# Mutating a nanobody against the HTH-type transcriptional repressor AseR

Target, AseR: MQPVTFFKALSDPTRLKLIIEISAHDCICVCDLIEKLEQPQPTISRHLSHLRKAGLVTSERKGTWMWYAIAPDLPQWCAETISHIELKDV

Starting nanobody (numbered sequentially, not by an antibody scheme): QWQLVESGGGLVQAGGSLRLSCTASGFTLSIFSIGWYRQTAGNEREWVAFITFRGKALYADSVKGRFTISRDNAKNTVYLQMNSLKPEDTAVYYCAAFSGREELVSWGQGTPVTVSS

All structures and binding changes described here were computed, and none was checked by experiment.

## 1. Phe98His

The nanobody's Phe98, in CDR3, rested against target Pro42. Histidine there was predicted to be damaging, so the starting design remained the parent sequence. The variant could not be placed reliably on AseR; a smaller, more polar ring may be a poorer partner for proline.

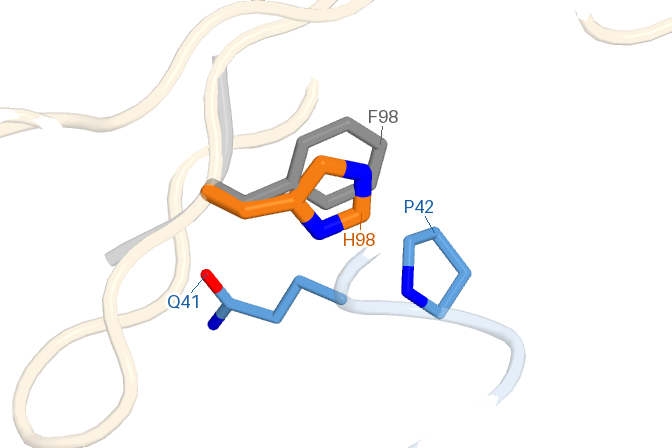
Phe98His laid onto the earlier pose near target Gln41 and Pro42, with the old side chain gray, the new one orange and target residues blue. Throughout, dashed lines are the polar contacts of just the one model drawn; the discussion ignores those that don't recur across predictions.

## 2. Phe53Val

In CDR2, Phe53 touched target Cys31 and Trp65. Valine was predicted to be advantageous and entered the parent sequence. It kept only the Trp65 contact, suggesting that a compact hydrophobic group fitted beside the indole more comfortably than a second ring.

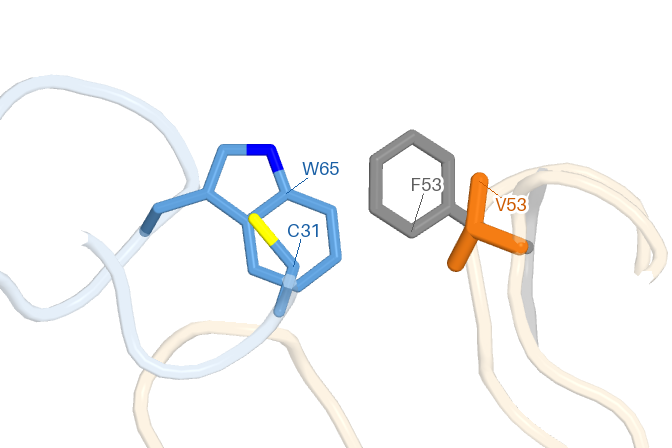
Phe53Val with target Cys31 and Trp65.

## 3. Arg54Asn + Phe98Val

Arg54 in CDR2 formed salt bridges with target Asp32 and Glu35 and touched Cys31, while Phe98 met target Pro42. The pair was predicted to be severely damaging and was dropped. No dependable complex emerged. Losing the positive charge, the ring or both could have been responsible.

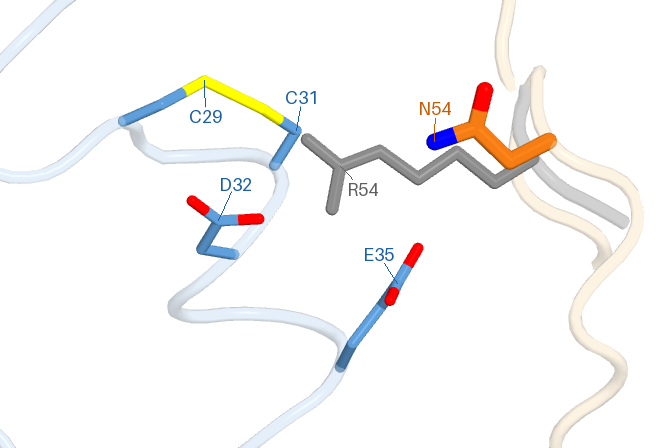
Arg54Asn with target Cys29, Cys31, Asp32 and Glu35.

## 4. Glu102Arg

Glu102 in CDR3 lay against target Val30, Ser45, Met66 and Tyr68, hydrogen bonding to the serine and tyrosine. Reversing its charge was predicted to be highly damaging, and glutamate stayed. The variant's pose was uncertain, but arginine, bulkier and a hydrogen-bond donor, probably could not replace an acceptor at this site.

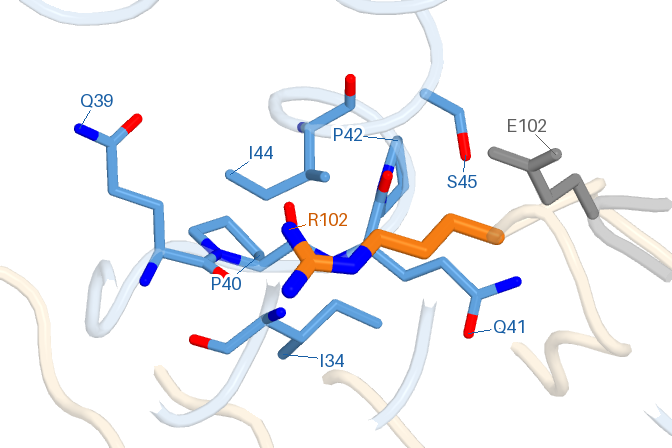
Glu102Arg laid onto the earlier pose, with target residues including Gln41, Pro42 and Ser45.

## 5. Ser33Asn

Ser33 in CDR1 only grazed target Gln41. Asparagine, predicted to be advantageous, was carried forward. It hydrogen bonded to Gln41, probably because its longer side chain spanned a gap that serine could not.

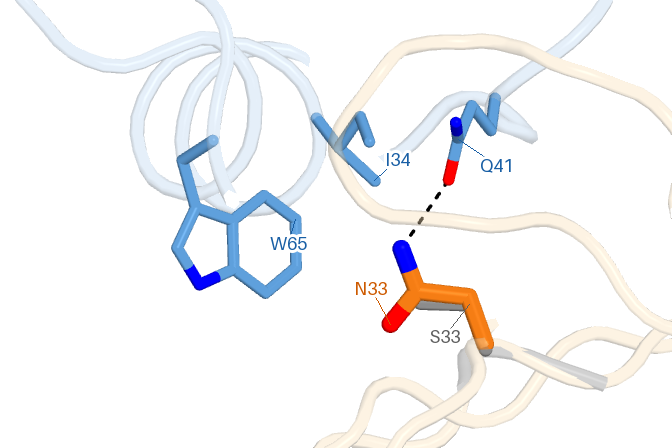
Ser33Asn with target Ile34, Gln41 and Trp65.

## 6. Phe50Trp

Phe50 in CDR2 sat on target Pro40 and Gln41. Tryptophan was predicted to be severely damaging and was rejected. With no reliable pose, the reason remained tentative: the larger ring may have exceeded the available space.

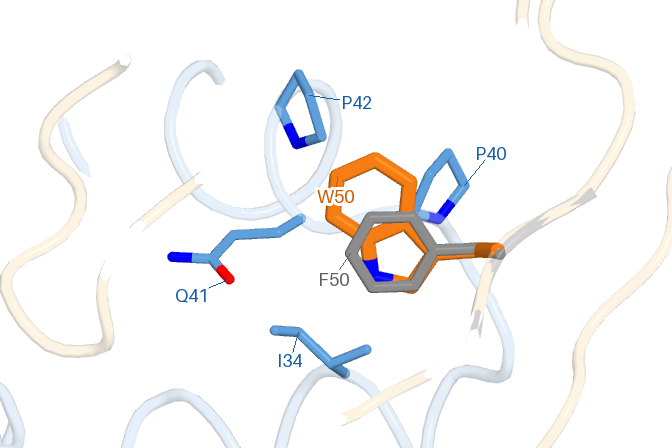
Phe50Trp with target Ile34, Pro40, Gln41 and Pro42.

## 7. Phe98Tyr + Glu102Asp

Phe98 now touched target Gln41 as well as Pro42, and Glu102 still met target Val30, Ser45, Met66 and Tyr68. Together the mutations were predicted to be damaging, and neither was kept. Tyr98 retained the ring's contacts. Asp102 preserved the hydrogen bonds but packed only against target Ser45. That loss may have mattered, although this variant could not separate the two mutations.

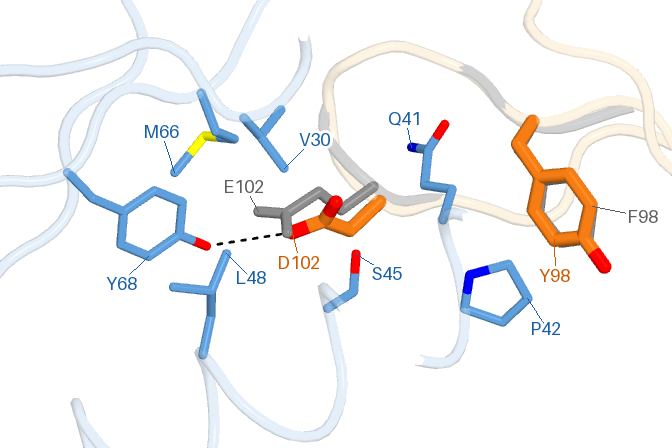
Phe98Tyr + Glu102Asp with target residues including Gln41, Pro42, Ser45 and Tyr68.

## 8. Glu102Asp

Glu102, with those same contacts, was next shortened alone. This too was predicted to be damaging, leaving the parent sequence unchanged. Asp102 hydrogen bonded to target Gln41 and Ser45 but no longer reached Val30, Met66 or Tyr68. Since the charge was conserved, reach appeared to matter in this arrangement of the loop.

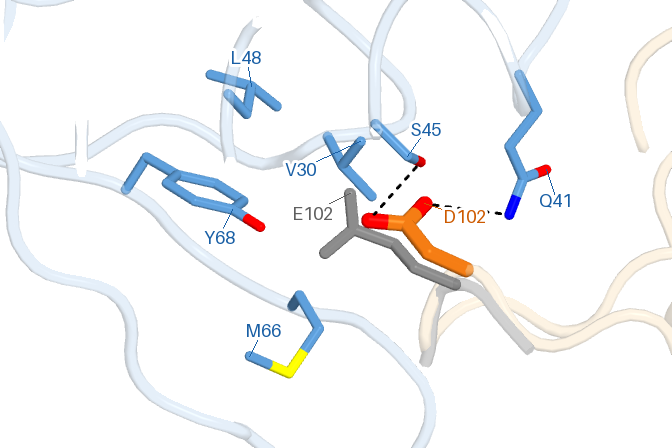
Glu102Asp with target residues including Val30, Gln41, Ser45, Met66 and Tyr68.

## 9. Phe50Val + Ser99Leu

Phe50 covered target Pro40 and Gln41, and the backbone of Ser99 in CDR3 hydrogen bonded to the same glutamine. Predicted to be highly damaging, the combination was discarded. It gave no trustworthy pose. Valine may have left a gap, or leucine may have crowded the loop.

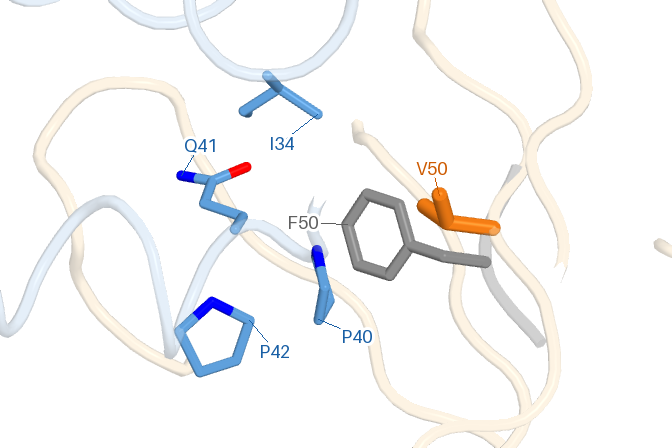
Phe50Val with target Ile34, Pro40, Gln41 and Pro42.

## 10. Thr28Ser + Ile31Asp

Neither Thr28 nor Ile31, both in CDR1, touched AseR consistently. The double mutation was predicted to be advantageous, and both changes joined the parent sequence. The new residues also lacked persistent contacts, and the nanobody's Arg101 lost a hydrogen bond to the backbone of target Gly63. The contacts did not explain the gain.

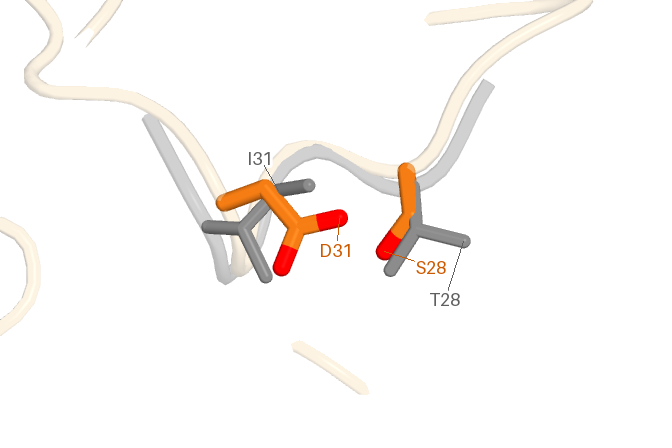
Thr28Ser + Ile31Asp, with no target residue close enough to draw.

## 11. Arg101Asp + Val105Gly

In CDR3, Arg101 lay against target Arg61, bringing like charges together, while Val105 had no lasting target contact. The variant was predicted to be advantageous and became the parent sequence.

Asp101 settled against target Val30, Met66 and Tyr68, where the nanobody's Glu102 had been. It hydrogen bonded to target Tyr68 and, through its backbone, Ser45. Gly105 still made no consistent contact. Nearby, Gly100 switched its backbone hydrogen bond from target Met66 to Thr64, and Glu102 left target Val30 and gained a backbone bond to Gln41. Elsewhere in the nanobody, Asn33 gained contact with target Trp65, and Arg54 lost contact with target Cys31.

Relief of charge repulsion plausibly helped, but glycine's flexibility may also have let the loop rearrange, so neither mutation could take sole credit.

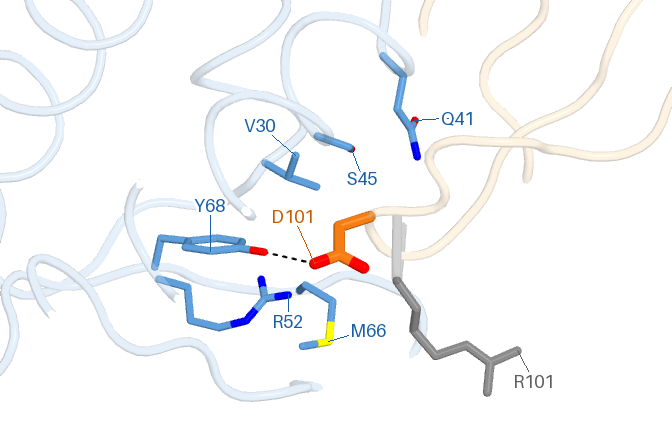
Arg101Asp, with the old binder laid onto the new pose, near target residues including Val30, Ser45, Met66 and Tyr68.

## 12. Phe98Tyr

Phe98 still rested on target Gln41 and Pro42. Adding a hydroxyl was predicted to be severely damaging, so phenylalanine remained. Tyr98 kept those contacts, but the nanobody's Glu102 lost its backbone bond to target Gln41, and its neighbor Glu103 came away from target Pro42 and Arg46. The hydroxyl may have displaced this stretch of CDR3.

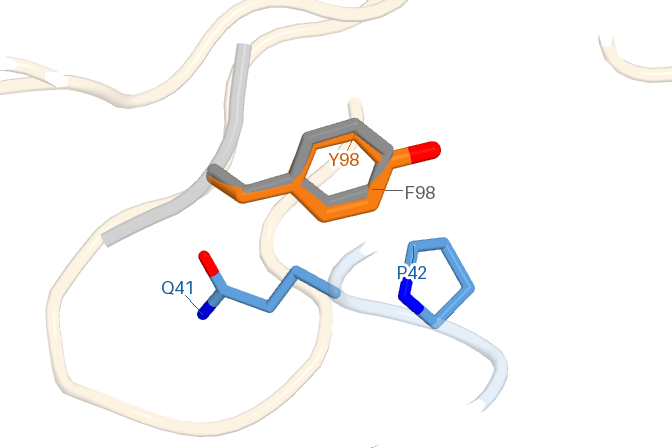
Phe98Tyr with target Gln41 and Pro42.

## 13. Asp31Phe + Arg54Tyr

The nanobody's Asp31 now brushed target Thr64 and Trp65, and Arg54 paired with target Asp32 and Glu35. These aromatic replacements were predicted to be damaging and were not retained. Phe31 made only the same glancing contacts, while Tyr54 leaned on target Cys31 and Glu35. The lost salt bridges were a likely cause, though Phe31 could have contributed.

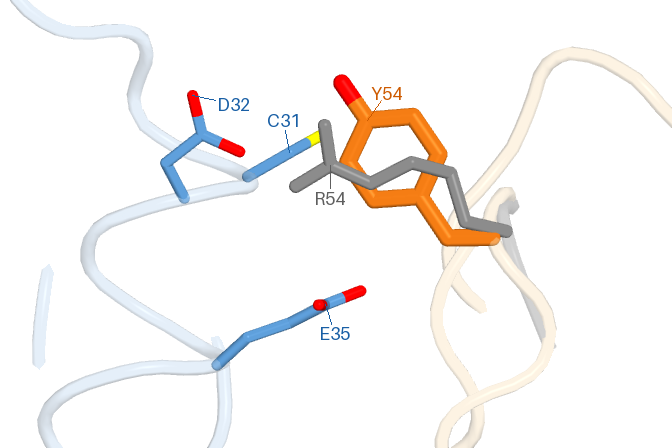
Arg54Tyr with target Cys31, Asp32 and Glu35.

## 14. Glu102Asp

In the current parent sequence, Glu102 hydrogen bonded to target Gln41 through its backbone. This time aspartate was predicted to be tolerated, with essentially no change, and the parent kept glutamate. The bond survived. Unlike in variant 8, the side chain had no packing to lose, which probably explained why the same mutation fared differently.

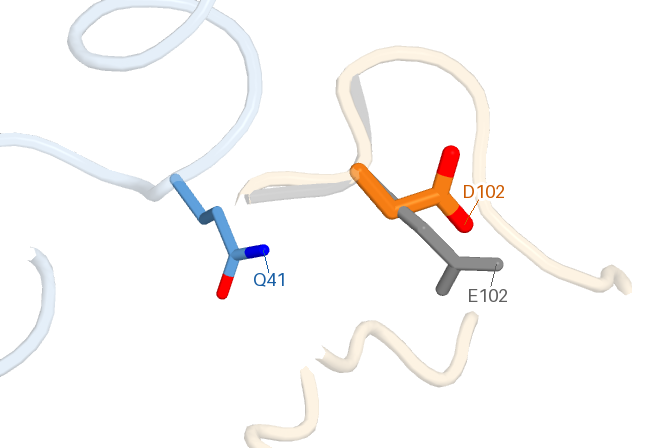
Glu102Asp with target Gln41.

## 15. Phe50Tyr

Phe50 by now contacted target Ile34 along with Pro40 and Gln41. Tyrosine was predicted to be highly damaging and was rejected. It kept those contacts and even added a hydrogen bond to Gln41, so the contacts offered no explanation. Stripping water from the hydroxyl may have cost more than the bond returned.

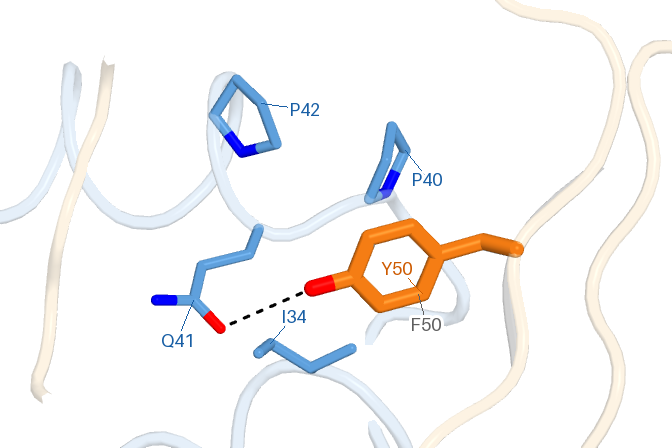
Phe50Tyr with target Ile34, Pro40, Gln41 and Pro42.

## 16. Phe50Leu + Asp101Thr

Phe50 lay on target Ile34, Pro40 and Gln41, while Asp101 engaged target Val30, Ser45, Met66 and Tyr68. Changing both was predicted to be severely damaging, and the parent sequence stood. Leu50 merely skimmed target Ile34 and Gln39, and Thr101 touched target Arg61 instead of the old site. The nanobody's Arg54, Leu58 and Glu102 also lost interactions with target Glu35, Gln39 and Gln41, respectively. Either mutation may have loosened the wider interface.

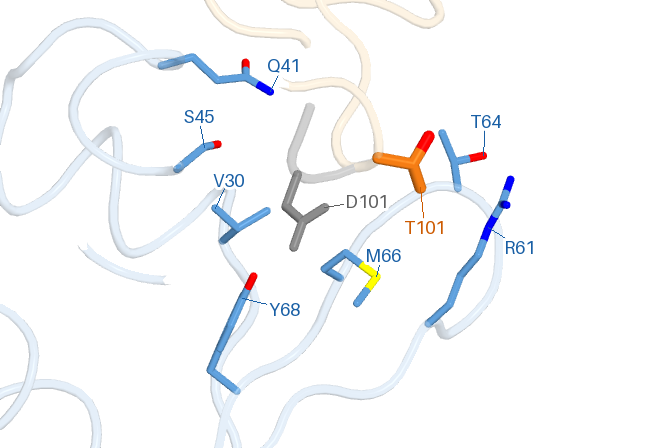
Asp101Thr with target residues including Val30, Ser45, Arg61, Met66 and Tyr68.

## 17. Arg54Ser + Asp101Ala

Arg54 bridged to target Asp32 and Glu35, and Asp101 occupied the site around target Tyr68. This variant was predicted to be highly damaging and was set aside. Ser54 hydrogen bonded to target Glu35, while Ala101 scarcely reached target Met66. The nanobody's Lys56 gained a bond to the backbone of target Glu35, but its Phe50, Glu102 and Glu103 all lost contacts. Small neutral side chains probably could not replace one or both charged ones.

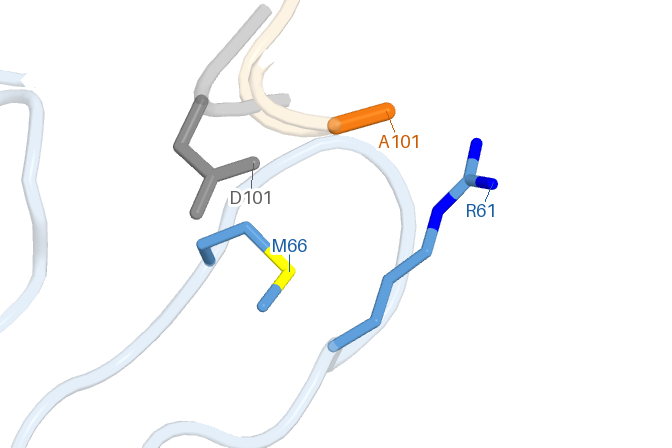
Asp101Ala, with the old binder laid onto the new pose, near target Arg61 and Met66.

## 18. Asn33Ala

Asn33 hydrogen bonded to target Gln41 and touched Trp65. Trimming it to alanine was predicted to be severely damaging, so asparagine stayed. No reliable pose was obtained, but together with variant 5 the result suggested that the amide mattered.

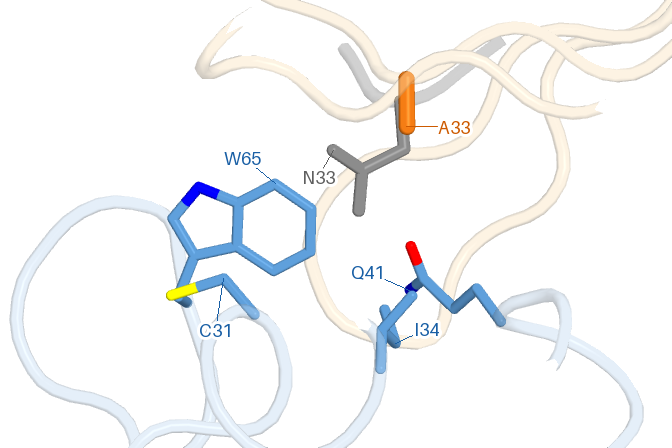
Asn33Ala with target Cys31, Ile34, Gln41 and Trp65.

## The best design

Variant 11 was the best overall, carrying Thr28Ser + Ile31Asp + Ser33Asn + Phe53Val + Arg101Asp + Val105Gly. Together these were predicted to be highly advantageous relative to the start, and the interface was modelled with confidence.

Final nanobody: QWQLVESGGGLVQAGGSLRLSCTASGFSLSDFNIGWYRQTAGNEREWVAFITVRGKALYADSVKGRFTISRDNAKNTVYLQMNSLKPEDTAVYYCAAFSGDEELGSWGQGTPVTVSS

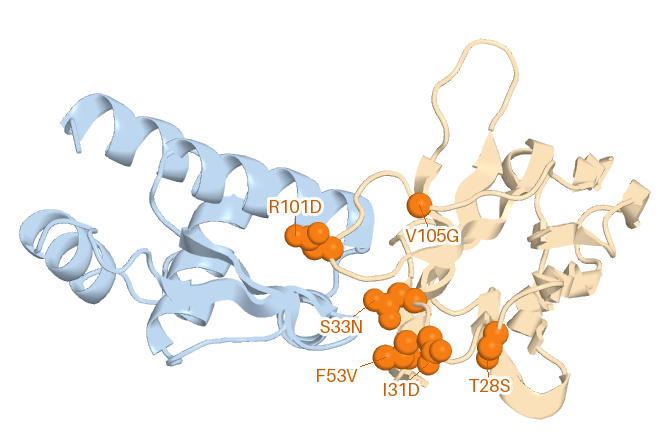
The final complex, with AseR pale blue, the nanobody pale orange and side chains that differ from the start as orange spheres.

## What AseR wants from a binder

The predictions favored phenylalanine at binder positions 50 and 98, against the target's Pro40 to Pro42 stretch. Target Gln41 was a hub, hydrogen bonding to the binder's Asn33 and the backbones of Ser99 and Glu102. Compact, hydrophobic Val53 was preferred over phenylalanine beside target Trp65.

They also favored positive charge in CDR2, with Arg54 facing target Asp32 and Glu35. Lys56 paired with target Glu38 but, like the binder's other contact residues Trp47, Thr52, Leu58, Gly100 and Glu103, was never mutated. In CDR3, an acidic residue reaching target Val30, Ser45, Met66 and Tyr68 was favored: first Glu102, then Asp101 in the presence of Gly105.

The predictions argued against replacing either key phenylalanine, even with tyrosine, trimming Asn33, or shortening or reversing the acid occupying that site. Less directly, since the evidence came from paired mutations, they argued against removing Arg54 or placing a positive charge beside target Arg61.